# Side-chain changes in a nanobody against a Collimonas DUF2917 protein

The target is a DUF2917 family protein from Collimonas, possibly a single domain of it: MTPTYRGKTMKSENISHLLTRAHTHDVVYLAEDQTISIQKALKQGERIKCLSGLLWITAENFKGDIFLNENKDVEMHGAKHIVITALKPSSFTYEQATV

The starting nanobody, numbered sequentially along the chain like the target: QVQLVESGGGLVQAGDSLRLSCAASGLTSSIDIMGWFRQAPGREREFVASIKSDGTTNYGTDSVKGRFAISRDNAKNTMYLQMNSLKPEDTAVYYCAAIVDSSSGYGQMYWGQGTQVTVSS

Every structure and outcome here is a computed prediction, and no binding has been measured.

1. S50T, in CDR2, is predicted to be damaging. The binder's Ser50 hydrogen-bonds to the target's Asp65. Threonine keeps that bond and adds contact with target Trp56 and Asp65, so its extra methyl group may be crowding the site. The starting design remains the current lead.

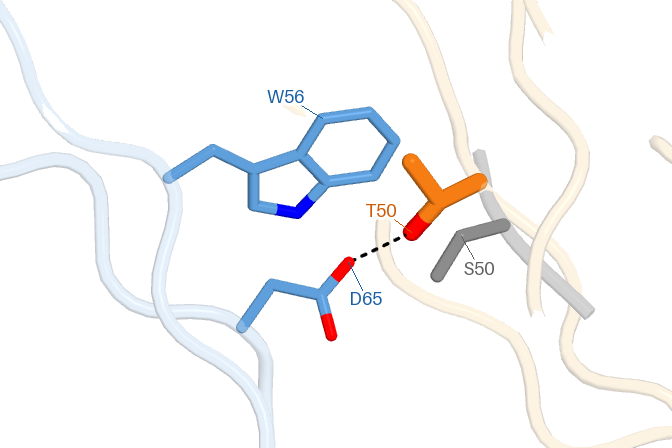
S50T beside Trp56 and Asp65, with the old side chain in gray, the new one in orange and target residues in blue. Each close-up shows one of several predicted models, with close polar atoms joined by dashes; a bond that most other predictions lack is treated as absent in the text.

2. I99L + G107T, both in CDR3, underperforms in silico. Leu99 still touches target Trp56 but trades Thr85 for Val83, while Thr107 hydrogen-bonds to target Thr35 and Ser37. The binder shifts, gaining a salt bridge from its Arg45 to target Asp33 but losing Met109's backbone bond to that aspartate and Phe37's contact with target Phe67. Either substitution could be responsible.

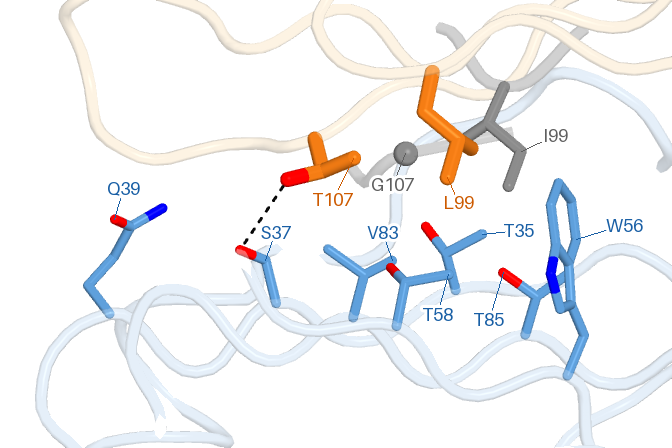
I99L + G107T with target Thr35, Ser37, Trp56, Val83 and Thr85.

3. With N58H + M109A, computed binding goes down sharply. In the current lead, Asn58 of CDR2 rests against target Gly64 and Asp65, and Met109 of CDR3 lies across target Asp33, Trp56, Thr85 and Leu87. The variant has no reliable docked arrangement, and the two effects cannot be separated.

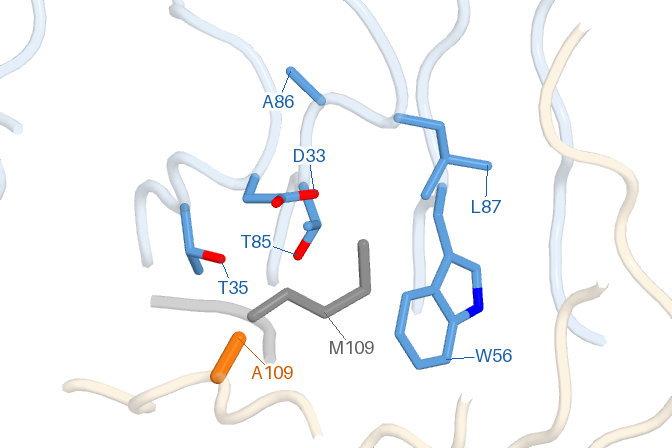
M109A with target Asp33, Trp56, Thr85 and Leu87.

4. I33R, in CDR1, is predicted to be advantageous. Arginine touches target Trp56 and Thr58 just as isoleucine does, so the contacts do not explain the gain. Its long stem can stand in for a hydrophobic side chain, and its positive tip may suit the nearby target Asp65. This variant becomes the current lead.

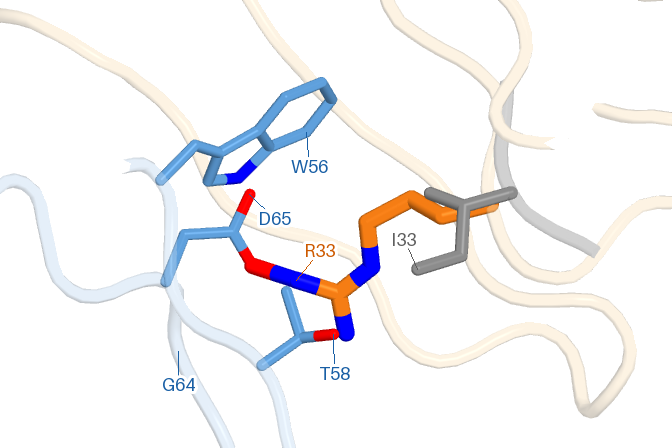
I33R with target Trp56, Thr58, Gly64 and Asp65.

5. S50G + I99L is far inferior by the score. Glycine removes the hydroxyl that bonds to target Asp65, and leucine reshapes the side chain lying on target Trp56 and Thr85. The model cannot place this binder with confidence, leaving the contribution of each change unclear.

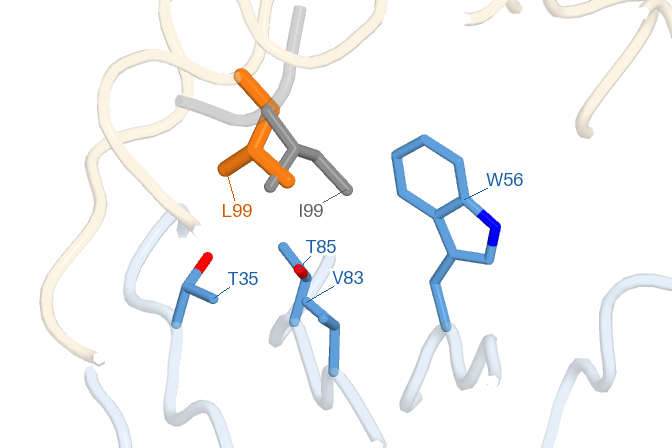
I99L with target Thr35, Trp56, Val83 and Thr85.

6. S50T, now alongside Arg33, is expected to reduce affinity greatly. Threonine again bonds to target Asp65 and presses against Trp56. Farther off, the binder's Gly107 loses its backbone bond to target Thr35, and Gln108 leaves target Asp33. A little extra bulk in CDR2 may be enough to unsettle CDR3.

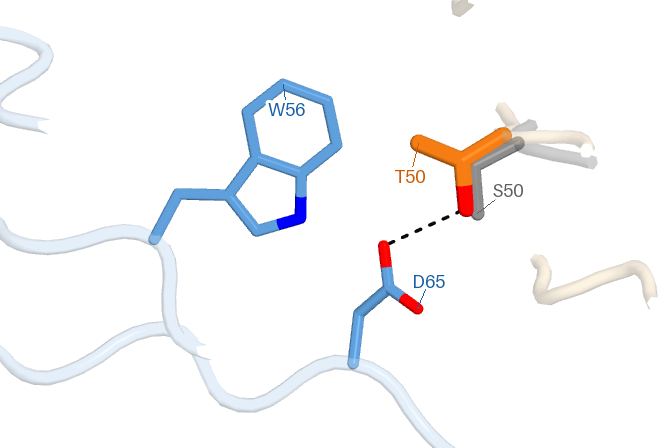
S50T with target Trp56 and Asp65.

7. Computed binding goes down with G107L. Leucine makes side-chain contact with target Thr35 and Val83, but glycine's backbone-to-backbone hydrogen bond with Thr35 disappears. So do the binder's Gly105 bond to target Ser12 and Gln108 contact with target Asp33. Having no side chain probably lets glycine bring the loop close to the target's strand.

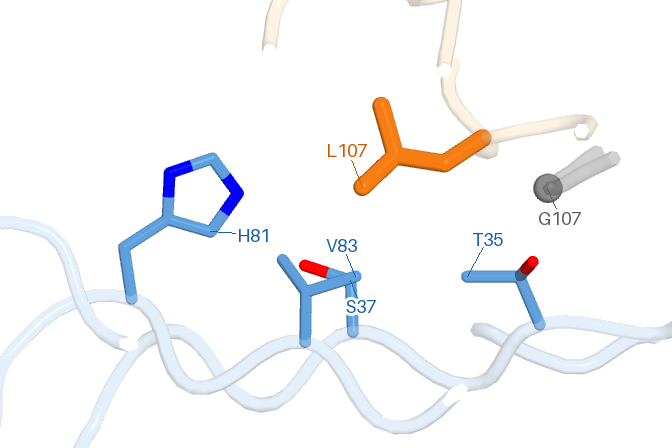
G107L with target Thr35, Ser37, His81 and Val83.

8. S50Y underperforms badly in silico, and no dependable complex emerges. Tyrosine offers a hydroxyl, but at the far end of a large ring, where it is unlikely to reproduce serine's short reach to target Asp65.

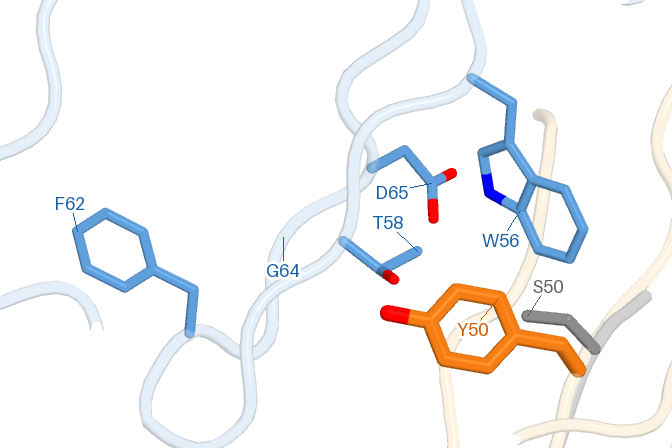
S50Y with target Trp56, Thr58, Phe62, Gly64 and Asp65.

9. S50K is predicted to be severely damaging. Lysine could in principle turn serine's hydrogen bond with target Asp65 into a salt bridge, yet the binder's placement becomes uncertain. A complementary charge seems of little use if the side chain is too long for the space.

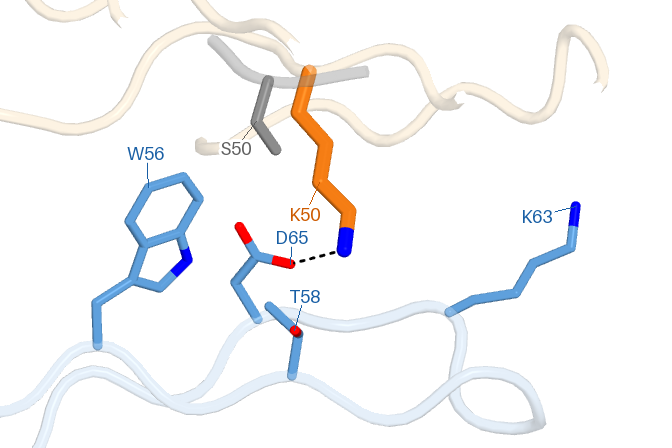
S50K with target Trp56, Thr58, Lys63 and Asp65.

10. I99A is inferior by the score. Isoleucine covers target Trp56 and Thr85, whereas alanine keeps no consistent contact with the target. The likely cost is hydrophobic cover for the tryptophan ring, which a lone methyl group cannot reach.

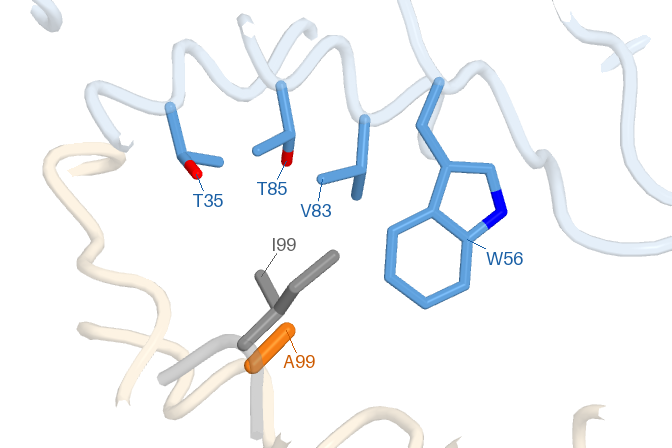
I99A with target Thr35, Trp56, Val83 and Thr85.

11. S104D + Q108E, both in CDR3, is expected to reduce affinity. Ser104 only grazes target Lys11, and Asp104 is just as marginal beside target Gln39. Gln108 sits against target Asp33, a contact that glutamate fails to hold. Repulsion between the acids is plausible, though the paired change leaves the cause open.

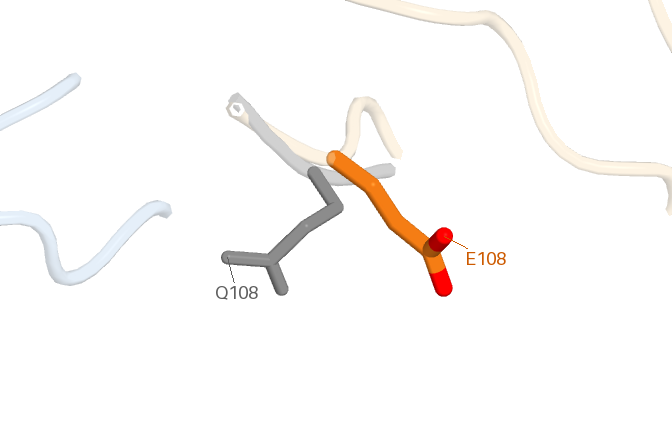
Q108E, with the old binder laid onto the new pose and no target residue near enough to draw.

12. For S50M, computed binding falls steeply, and the model settles on no trustworthy pose. Methionine is flexible, but it is much larger than serine and cannot replace the hydroxyl's bond to target Asp65. Together with threonine, tyrosine and lysine, it suggests a site with little spare room.

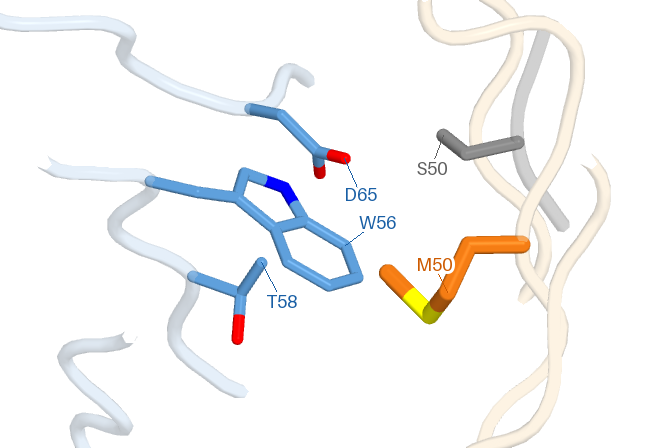
S50M with target Trp56, Thr58 and Asp65.

13. N58D + D101Y outperforms the current lead in silico. Asp58 hydrogen-bonds to the backbone of target Asp65, despite their like charges. In CDR3, Asp101's bonds to target Ser37 and His81 give way to a tyrosine that lies against Glu60, His81 and Val83 and bonds to the His81 backbone. The pose shifts: the binder's Arg33 now bonds to the backbone of target Ala59, Phe62 and Lys63, while Gly105, Gly107 and Gln108 lose their respective contacts with target Ser12, Thr35 and Asp33. The ring's broad contact and the better-anchored arginine may outweigh those losses, but neither substitution can take sole credit. Both are carried forward.

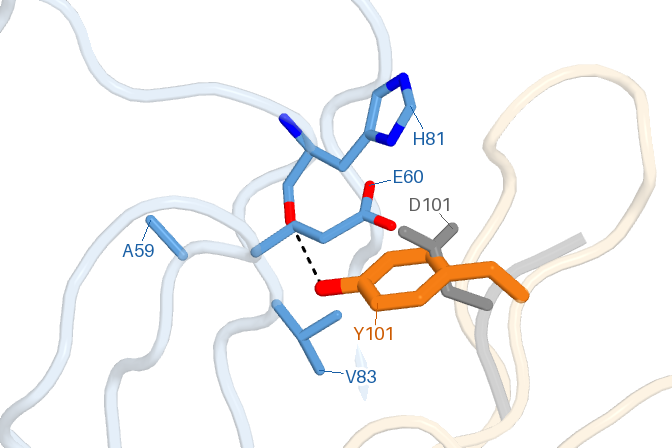
D101Y with target Ala59, Glu60, His81 and Val83, the old binder laid onto the new pose.

14. D32K + Y101L is expected to reduce affinity substantially. Asp32 of CDR1 sits near the like-charged target Glu60, so lysine looks attractive there. Leucine, however, removes Tyr101's ring and its hydrogen-bonding hydroxyl from beside target His81. With no credible complex to inspect, the loss cannot be pinned on either change.

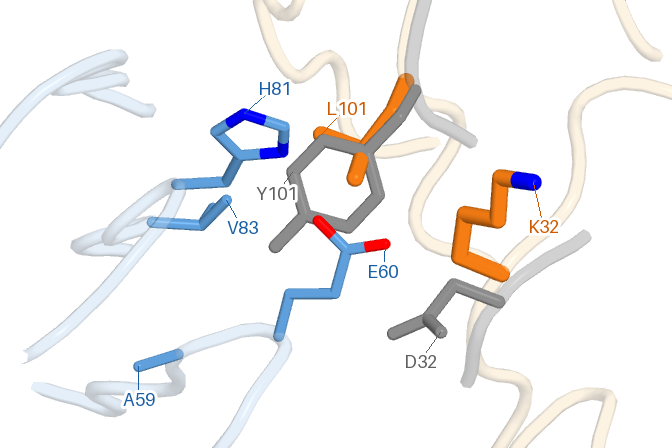
D32K + Y101L with target Ala59, Glu60, His81 and Val83.

15. M109A on its own is superior by the score. Methionine now touches target Thr35, Trp56 and Thr85, and alanine keeps only Thr85. Elsewhere, the binder's Phe47 gains contact with target Asp65, Ile99 exchanges target Thr58 for Val83, and Arg33 moves a backbone bond from target Lys63 to Gly64. Binder Asp32 also moves clear of target Glu60. The smaller side chain may let the surfaces settle together. Variant 3 paired this substitution with N58H and came before the pose shifted, so context could account for the difference. This is the new current lead.

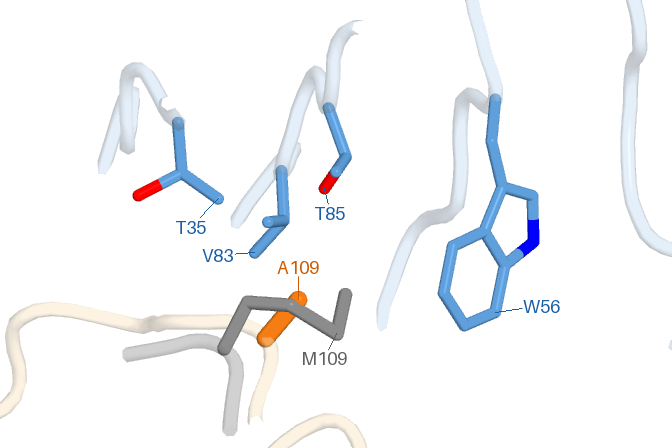
M109A with target Thr35, Trp56, Val83 and Thr85.

16. D58T + I99V is predicted to be tolerated, with little net change. Thr58 only brushes the target's Lys63–Asp65 loop, giving up both aspartate's backbone bond and its charge repulsion. Val99 still reaches target Trp56 and Val83. The binder's Tyr101 gains a bond to the target Glu60 backbone and contact with Val83, while Tyr106 loses its bond to the target Ser37 backbone. These changes may offset one another, and the current lead stays.

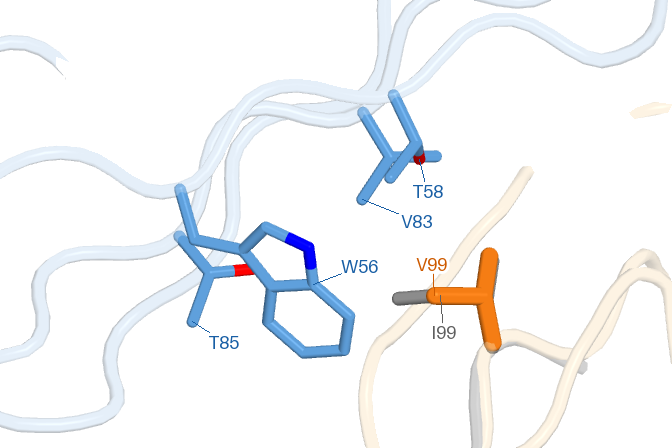
I99V with target Trp56, Thr58, Val83 and Thr85.

17. Y106S, in CDR3, leaves computed binding about level. Tyrosine lies against target Ser12, Glu13 and Ser37 and hydrogen-bonds to Ser37 and Gln39, whereas serine merely skims the last two. That much contact can vanish at little cost suggests this edge of the interface contributes little. Tyr106 is retained.

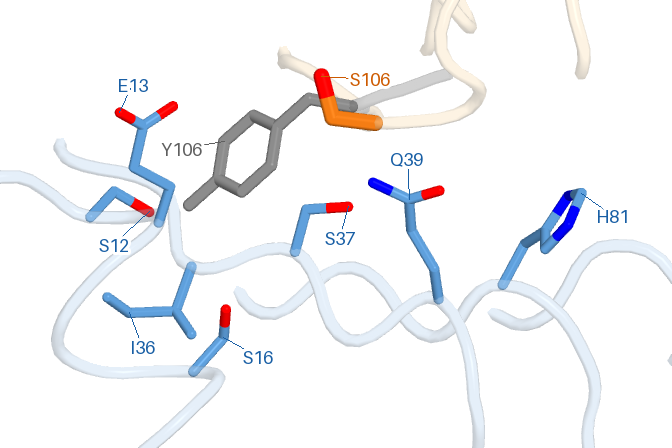
Y106S with target Ser12, Glu13, Ser37 and Gln39.

18. I99V alone is also predicted to be tolerated, without improving on the current lead. Valine is one carbon smaller than isoleucine but branches at the same point, and it preserves the contacts with target Trp56 and Val83. Unlike alanine in the earlier pose, it appears large enough for the job. Ile99 stays.

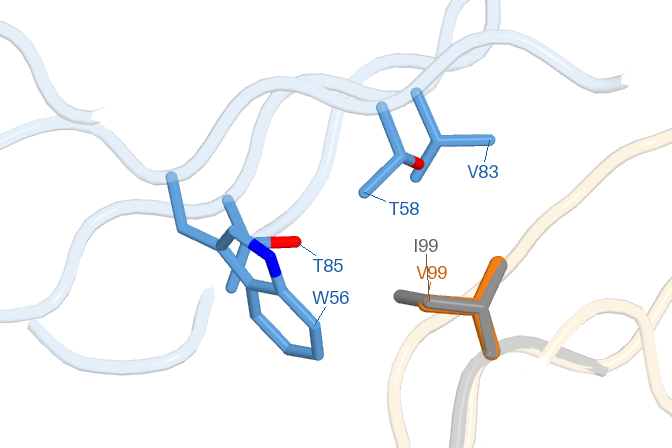
I99V with target Trp56, Thr58, Val83 and Thr85.

The best design overall is variant 15, carrying I33R + N58D + D101Y + M109A. It is far superior to the start in silico, and its interface is predicted with confidence: QVQLVESGGGLVQAGDSLRLSCAASGLTSSIDRMGWFRQAPGREREFVASIKSDGTTDYGTDSVKGRFAISRDNAKNTMYLQMNSLKPEDTAVYYCAAIVYSSSGYGQAYWGQGTQVTVSS

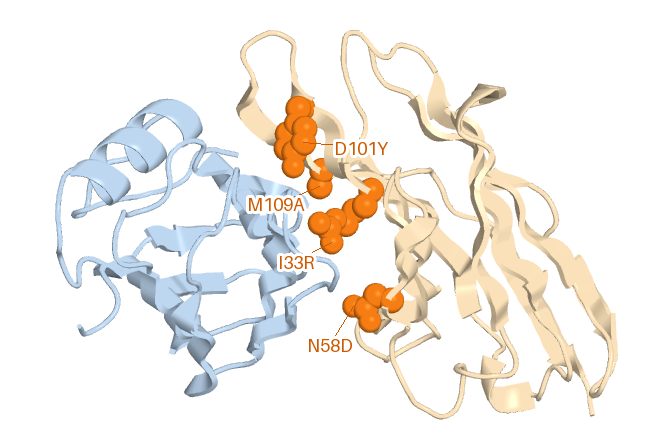
The final complex, with the target in pale blue, the binder in pale orange and the side chains that differ from the start as orange spheres.

Against this target, the predictions favor hydrophobic cover for Trp56 and its neighbors Phe67, Val83 and Leu87. The binder supplies it through framework Phe37, Phe47 and Trp111, together with Ala97 and a branched isoleucine or valine at 99. In the final pose, a small alanine at 109 is preferred to methionine.

The target's Ala59–Asp65 stretch calls for polar partners. The binder's Arg33 bonds to its backbone and forms a salt bridge with Asp65, Lys52 adds backbone bonds, and Ser50 offers Asp65 a compact hydroxyl. Tyr101, lying on target Glu60 and His81, is favored as a pair with Asp58. Framework charges complete the modelled fit, with Glu44 meeting target Lys88 and Arg45 meeting target Glu32 and Asp33, though neither was varied.

The predictions argue most strongly against enlarging the binder's Ser50. They also disfavor a bulky side chain at 107, alanine at 99, and the paired acids at 104 and 108, all tested before the pose shifted. Position 106 appears more forgiving, despite its extensive contact with the target.